# Side-chain changes in a minibinder against mannose-6-phosphate isomerase

The target is mannose-6-phosphate isomerase from Cyanophyceae, or possibly one domain of it.

Target sequence: MTQSENNGQLEANDSSSHSGSRYWGNVEVIEEGESYRISRIEIKPRHGIKPQIHYHRNEHWVVVSGVAKVTCGDDEVLLGRNQSTYVPAATLHKVDNPGSIPLVILEIQNGEYLGEDDTERPYDLNLVKPGVENK

The site lies mostly on β-strands. The target's Ile30, Tyr36, Ile38, Val62, Val64, Leu106 and Ile108 provide hydrophobic surface, while Glu31, Arg40, Asn82 and Ser84 are among its polar residues. The 80-residue binder meets them with helices 3, 4 and 5.

Starting binder: MSRLLEALTPEEQAEFERALETGDKEALVRLARRVVRRAQSEGKNEVYGLFFFAMVLVYVDNGGDLELLREFQRRYDEAQ

Computed backbone of the complex, before any changes:
């Protein structure tokens, strides 16, 4: 069998960088250019997006409807309609919908590189190999 | 006048006002897209353009709620 093409990459279609459905909700890319992207993100009740870090972009999140629980670094805040927050590059961040209706946010990304591979999910990376133990 | 509207040319401001008066949500989105693209190409007011677009989307996605649009402007200006 010589069909080892694409062996180094699982398909990245489920990222927040592309329009489409996710188990937690939906992503619609509204507008993008070389250094920016604006997306409408819907998060189902009681669902959330896993913690992430991006090194080459900043993000602004604006709540359209519903309530967002945002964790950014060591801070946690609840945001309602028309409220927003800023996520600097290289900052661990997470958004959850603690409510009973869909959460809709606008995600504004801007930076020198917006590729999907600029997404680190540290908790997933640590789940497979508990390699080091303090005795 | 909101700092977000300062990113618009006079012609764009007139277009914005007309679209609000007529409730033409598609015209607002088209305008916002043009404003973002122009700001990015000029290398000026890029962030203002992005937040102008966000303001329009909050307005449109909430059924043309002008009070939400005005509140968005106030909150943005206060955060500056």
């Amino acid at each position: 069998m010589t069909q080892s093409e694409n062996n180094g990459q699982l398909e990245a279609n489920d990222s927040s960088s592309h329009s489409g459905s996710r188990y937690w909700g939906n992503v619609e890319v509204i507008e993008e250019g070389e250094s920016y992207r604006i997306s409408r993100i819907e998060i189902k009740p009681r669902h959330g997006i896993k913690p992430q870090i991006h090194y080459h972009r900043n993000e602004h999140w604006v709540v359209v409807s519903g309530v967002a629980k945002v964790t950014c670094g060591d801070d946690e805040v609840l945001l309602g309609r028309n409220q927003s927050t800023y996520v600097p590059a290289a900052t661990l961040h997470k958004v959850d919908n603690p409510g009973s209706i869909p959460l809709v946010i606008l995600e504004i990304q801007n930076g020198e590189y917006l590729g999907e591979d600029d997404t680190e999910r540290p908790y997933d990376l640590n789940l497979v190999k508990p390699g080091v133990e303090n005795k | 006048m909101s700092r977000l509207l300062e990113a618009l040319t006079p012609e764009e401001q007139a277009e914005f006002e007309r679209a609000l008066e007529t409730g033409d949500k598609e015209a607002l989105v088209r305008l916002a897209r043009r404003v973002v693209r122009r700001a990015q190409s000029e290398g000026k007011n890029e962030v203002y353009g992005l937040f102008f677009f966000a303001m329009v989307l909050v307005y449109v996605d909430n059924g043309g709620d002008l009070e939400l649009l005005r509140e968005f402007q106030r909150r943005y200006d206060e955060a500056q």

All structures and outcomes here come from comparing computer predictions, with nothing measured. Each design changes residues of the template, the best binder so far, and its changes carry forward only where stated.

## Phe72→Tyr

Q: Phe72 in helix 5 rests against target Val62 and Asn82. What does adding a hydroxyl do?

A: The modelled interface deteriorates sharply. Tyr72 keeps only Val62, and losses elsewhere include binder Asn62's hydrogen bond to the target Val64 backbone. The hydroxyl may fit poorly and shift the binder.

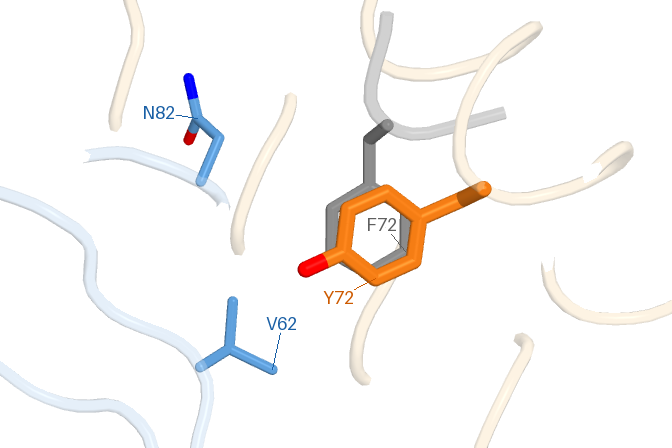
Phe72→Tyr near target Val62 and Asn82, with the old side chain gray, the new one orange and target residues blue. Dashes in these pictures mark polar contacts in a single prediction; the text follows the consensus of the predictions, so the two can differ.

## Leu57→Lys + Val58→Phe + Phe72→Val

Q: In helix 4, Leu57 contacts target Ile30 and Leu106, and Val58 grazes the site. What if they become lysine and phenylalanine while Phe72 shrinks to valine?

A: The predicted loss is large, with no reliable placement of the binder. A charge on hydrophobic surface, crowding or the missing ring could each contribute.

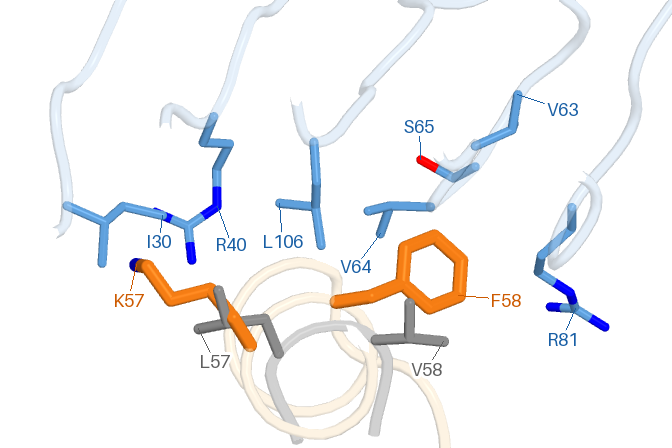
Leu57→Lys + Val58→Phe, overlaid on the template's pose near target Ile30, Val64 and Leu106.

## Phe53→Leu + Leu68→Tyr + Arg75→Met

Q: Phe53 in helix 4 covers target Ile30, Glu31 and Ile38. In helix 5, Leu68 meets target Arg81 and Asn82, while Arg75 skims Asn82 and Gln83. How does replacing all three fare?

A: This design is expected to be a much weaker binder. Its position on the target is uncertain, and no single change can be blamed.

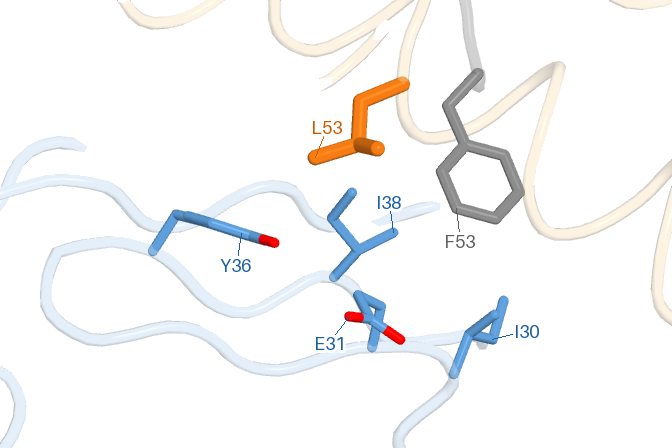
Phe53→Leu beside target Ile30, Glu31, Tyr36 and Ile38.

## Gln40→Phe + Ser41→Ala + Ala79→Arg

Q: Gln40 in helix 3 hydrogen-bonds to target Ser35 and touches Tyr36. Its neighbor Ser41 and helix 5's Ala79 have no consistent partner. What follows from changing them together?

A: The modelled interface improves, and this becomes the template. Phe40 gives up the hydrogen bond but stays on Tyr36, Arg79 hydrogen-bonds to target Ser84, and binder Arg37 adds packing against target Glu31. Pairing two aromatic rings may help, though this design alone cannot assign credit.

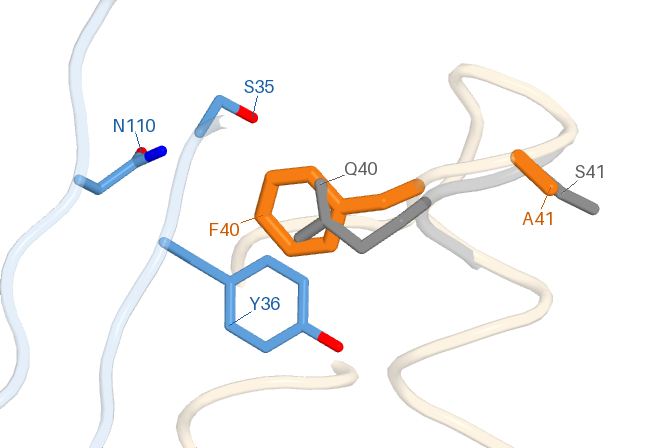
Gln40→Phe + Ser41→Ala near target Ser35, Tyr36 and Asn110.

## Val47→Glu

Q: Val47 in helix 4 makes no lasting contact with the target. Does an acid there matter?

A: It brings a predicted gain and joins the template. Glu47 has no consistent partner either, so contacts do not explain the result.

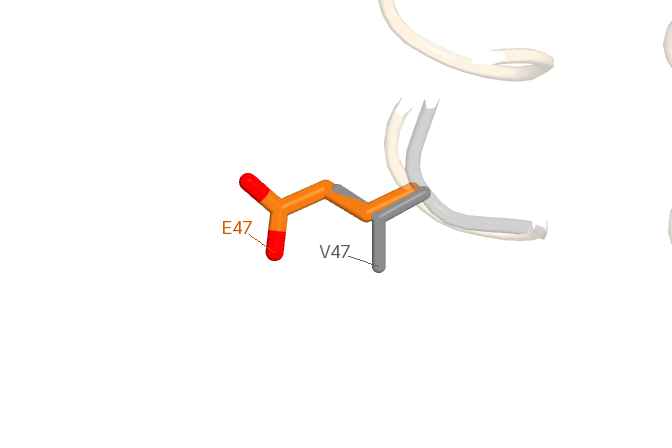
Val47→Glu, with no target residue near enough to draw.

## Asp61→Tyr

Q: Asp61 in helix 4 forms a salt bridge with target Arg40 and touches Val64. What if a ring replaces the charge?

A: The change is predicted to stabilize the complex and is kept. Tyr61 lies against target Arg40, Val64 and Leu106, and this broader packing probably outweighs the lost salt bridge.

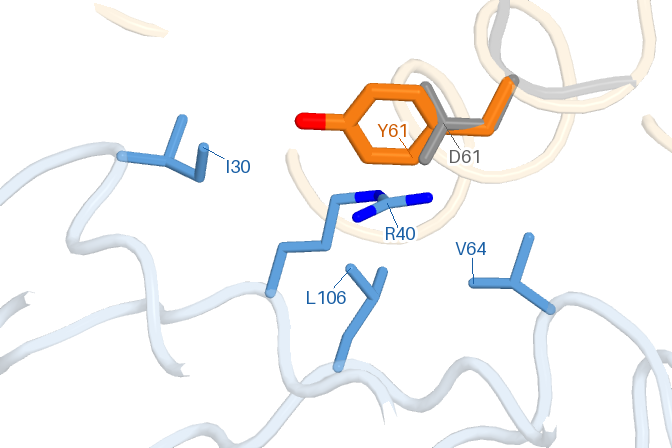
Asp61→Tyr among target Ile30, Arg40, Val64 and Leu106.

## Arg33→Asn

Q: Arg33 in helix 3 forms a salt bridge with target Glu31 and hydrogen-bonds to the Ile30 backbone. How does asparagine compare?

A: It is expected to hurt greatly, and the binder has no dependable pose. Short and neutral, asparagine cannot form the salt bridge and probably cannot reach that backbone.

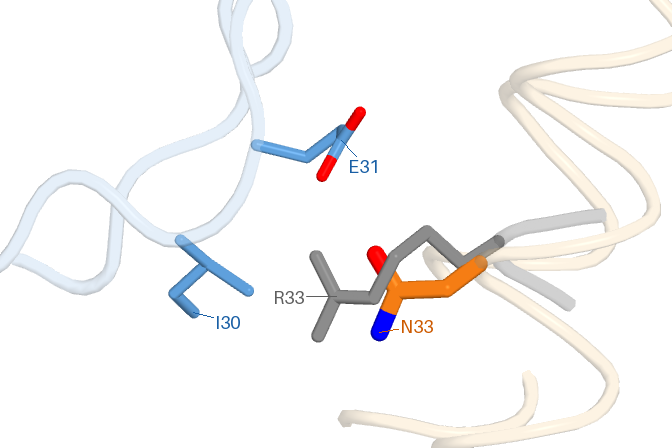
Arg33→Asn beside target Ile30 and Glu31.

## Leu50→Ser

Q: Leu50 in helix 4 nestles among target Tyr36, Ile38, Ile108 and Asn110. What happens with serine?

A: A large predicted loss follows. Ser50 reaches only Ile108, which binder Phe51 no longer touches. A small polar side chain likely leaves this mostly hydrophobic spot underfilled.

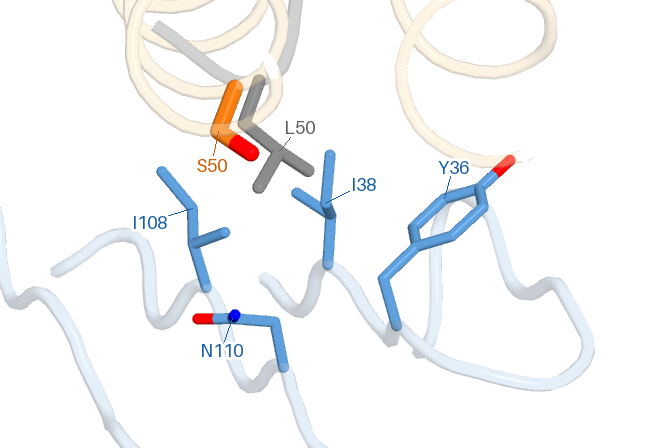
Leu50→Ser among target Tyr36, Ile38, Ile108 and Asn110.

## Val36→Ile + Ala54→Leu + Tyr61→Lys

Q: Val36 in helix 3 touches target Tyr36, Ala54 in helix 4 brushes target Leu106 and Ile108, and Tyr61 covers target Arg40, Val64 and Leu106. What do two larger side chains and a lysine do?

A: They are predicted to destabilize the complex severely, leaving its arrangement uncertain. Leu54 may crowd the strands, or Lys61 may repel Arg40, but the effects cannot be separated.

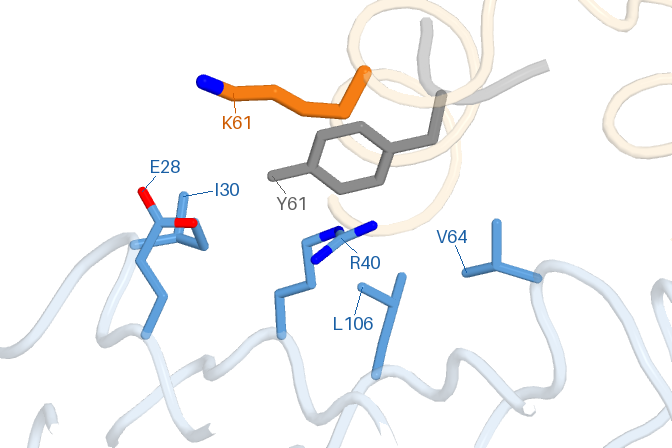
Tyr61→Lys, overlaid on the template's pose near target Arg40, Val64 and Leu106.

## Val58→Ile

Q: Val58 only just reaches target Val62, Val64, Asn82 and Leu106. What does one more carbon do?

A: Predicted binding is about the same, so the template keeps valine. Ile58 settles against Val62 and Val64, while binder Arg33 loses packing on target Glu31, perhaps offsetting any benefit.

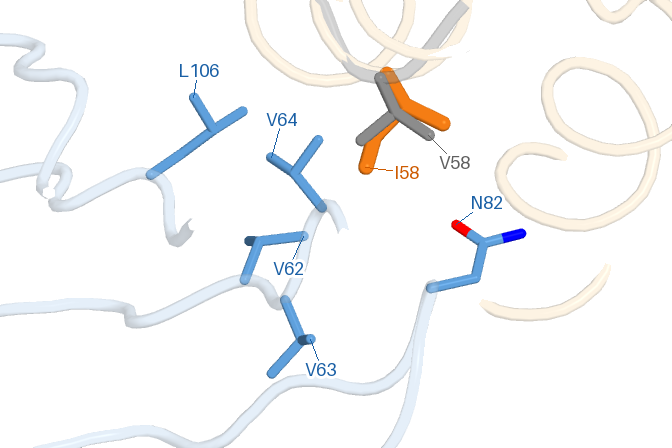
Val58→Ile near target Val62, Val64, Asn82 and Leu106.

## Phe53→Leu

Q: Phe53 spans target Ile30, Glu31 and Ile38. How does leucine fare as the only change?

A: The design is expected to be a weaker binder. Leu53 retains only Ile38, and binder Phe40 loses touch with target Asn110. The ring's breadth seems to matter beyond simple hydrophobicity.

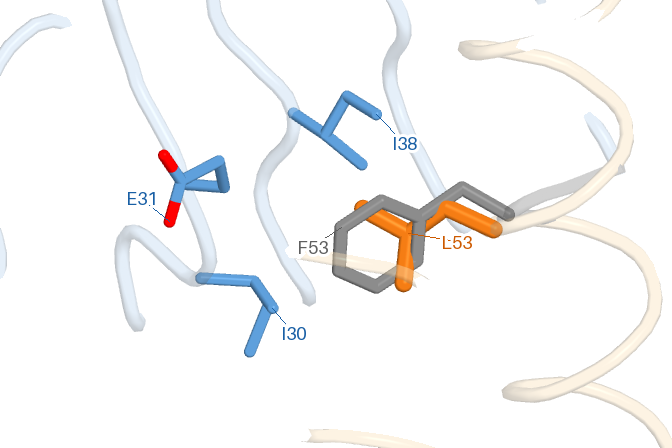
Phe53→Leu beside target Ile30, Glu31 and Ile38.

## Leu50→Phe

Q: What if Leu50, among target Tyr36, Ile38, Ile108 and Asn110, grows into phenylalanine?

A: The modelled interface deteriorates greatly. The ring gains target His60, Val62, Leu106 and Glu107 but leaves Tyr36 and Asn110. Binder Val36 and Leu57 also lose target Tyr36 and Ile30, respectively. The extra bulk appears to displace existing packing, so touching more residues need not mean a better fit.

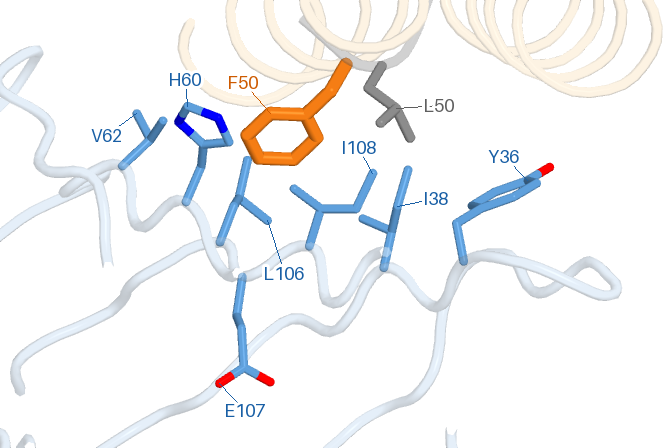
Leu50→Phe with target Tyr36, Ile38, His60, Val62 and Ile108.

## Arg75→Gln

Q: In this template, Arg75 leans on target Asn82. What is the effect of neutral glutamine?

A: The prediction is essentially unchanged, and arginine stays. Gln75 merely skims target Asn82 and Gln83, and binder Phe51 loses target Ile108. The charge here seems to contribute little.

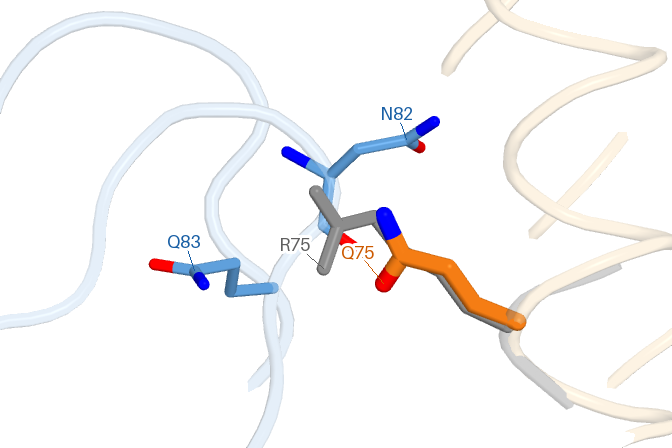
Arg75→Gln near target Asn82 and Gln83.

## Phe40→Gln

Q: Phe40 now contacts target Tyr36 and Asn110. What happens if the original glutamine returns?

A: The reversal is expected to hurt badly. Gln40 keeps only Tyr36, while binder Leu50 and Arg37 lose packing on target Asn110 and Glu31, respectively. This isolates position 40 and suggests that the ring was important to the earlier triple change.

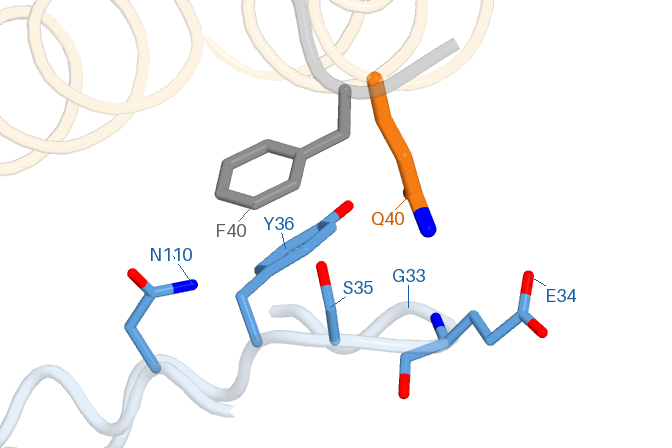
Phe40→Gln near target Ser35, Tyr36 and Asn110.

## Arg33→Tyr + Leu57→Met + Val58→Gln

Q: Arg33 engages target Ile30 and Glu31, Leu57 rests on target Ile30 and Leu106, and Val58 lightly meets the site. What comes of changing all three?

A: The predicted loss is large, and no trustworthy pose emerges. Removing Arg33 is a plausible cause, given the asparagine result, though the other changes may contribute.

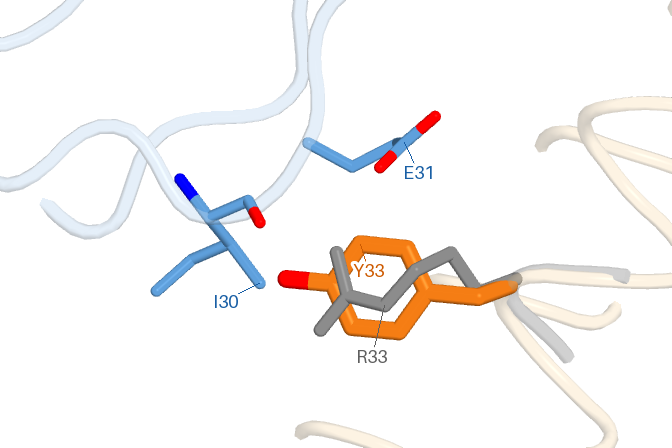
Arg33→Tyr, overlaid on the template's pose beside target Ile30 and Glu31.

## Leu50→Val + Phe53→Val + Leu57→Phe

Q: Together these helix 4 residues cover target Ile30, Tyr36, Ile38, Leu106 and Ile108, among others. What if their hydrophobic bulk is redistributed?

A: The result is expected to be a far weaker binder. Val50 touches target His60 and Ile108, Val53 keeps only Ile38, and Phe57 has the same partners as leucine. The valines probably leave gaps that the new ring cannot fill.

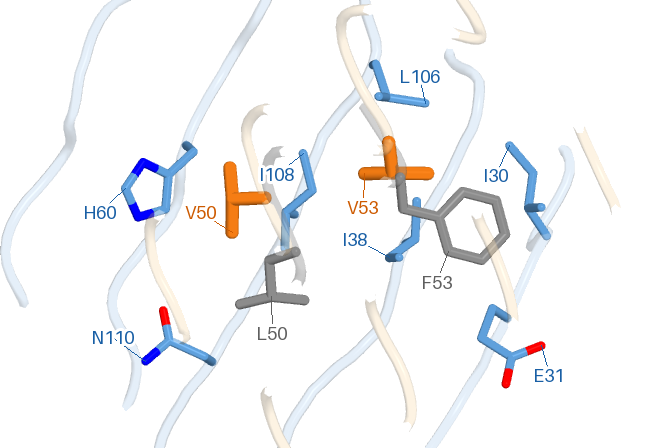
Leu50→Val + Phe53→Val near target Ile30, Ile38, His60 and Ile108.

## Leu50→Thr + Leu57→Arg + Leu68→Glu

Q: Leu50 and Leu57 lie on the target's hydrophobic strands, while Leu68 touches target Arg81 and makes a backbone hydrogen bond to Asn82. How do polar replacements fare?

A: They are predicted to destabilize the complex greatly, with no clear binding position. Polar groups likely shed water here without finding partners that repay the cost.

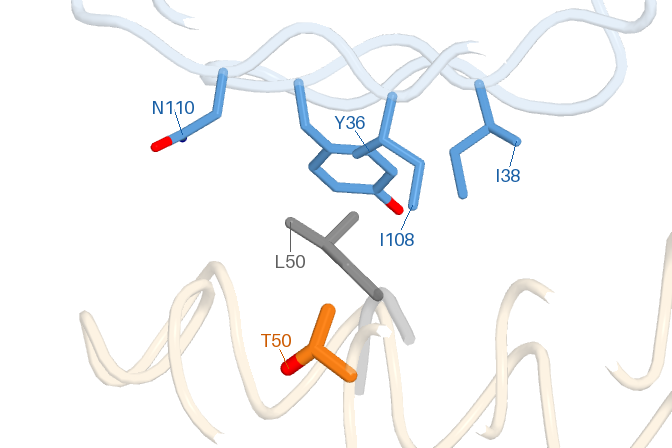
Leu50→Thr among target Tyr36, Ile38, Ile108 and Asn110.

## Arg79→Glu

Q: Arg79 hydrogen-bonds to target Ser84. What does reversing its charge do?

A: Modelled binding holds roughly level, and the template keeps arginine. Glu79 has no regular target partner, which suggests that the hydrogen bond adds little.

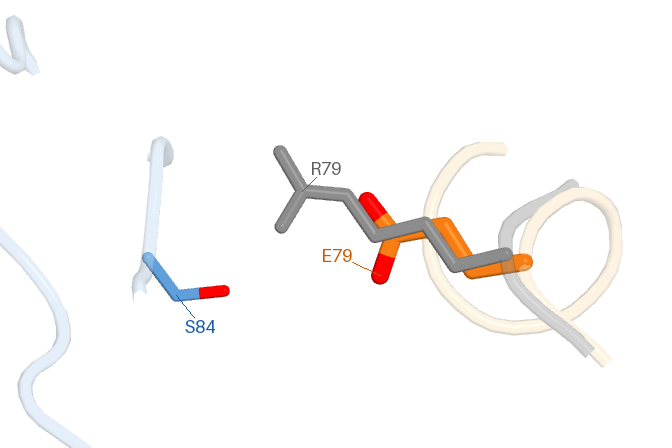
Arg79→Glu near target Ser84.

## Phe40→Asp

Q: Phe40 sits against target Tyr36 and Asn110. How does a small acid compare?

A: The modelled interface deteriorates steeply. Asp40 touches Tyr36 and hydrogen-bonds to target Ser35 but loses Asn110, while binder Glu46 gains a hydrogen bond to target Asn58. These polar contacts apparently cannot replace the ring's packing.

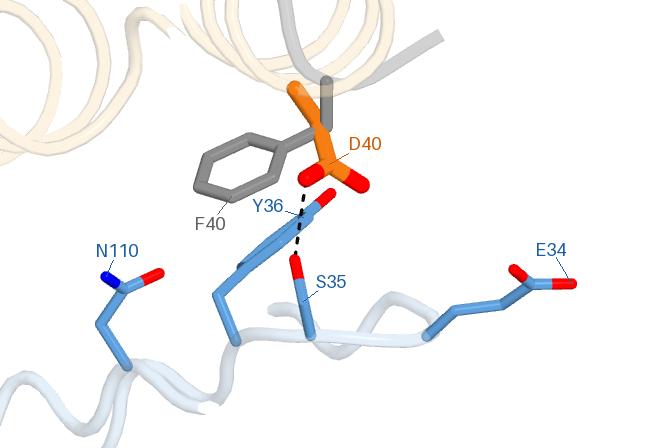
Phe40→Asp near target Glu34, Ser35, Tyr36 and Asn110.

## Gln40→Phe + Ser41→Ala + Val47→Glu + Asp61→Tyr + Ala79→Arg

The best design overall carries these five changes. It is expected to be a much stronger binder than the starting design, and its interface is predicted with confidence.

Final binder: MSRLLEALTPEEQAEFERALETGDKEALVRLARRVVRRAFAEGKNEEYGLFFFAMVLVYVYNGGDLELLREFQRRYDERQ

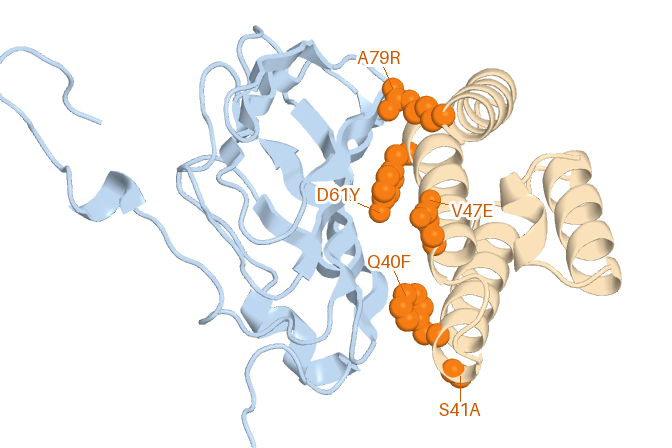
The whole final complex, with the target pale blue, the binder pale orange and side chains that differ from the start as orange spheres.

## What this target wants

The predictions favor a closely fitted hydrophobic face on binder helix 4. Position 50 prefers leucine to both serine and phenylalanine, position 53 prefers a ring across target Ile30 and Ile38, and position 61 prefers tyrosine to aspartate. Leu57 belongs to this face too, although it is never changed alone.

Around that face, the predictions favor binder Phe40 against target Tyr36, binder Arg33 paired with target Glu31, and phenylalanine over tyrosine at binder position 72. Glu47 is also favored, for no evident structural reason. Binder positions 58, 75 and 79 tolerate isoleucine, glutamine and glutamate, respectively.

The models argue against polar replacements at binder positions 40 and 50, extra bulk at 50, a smaller side chain at 53, and removing Arg33. A new contact is not expected to help if it costs the packing already in place.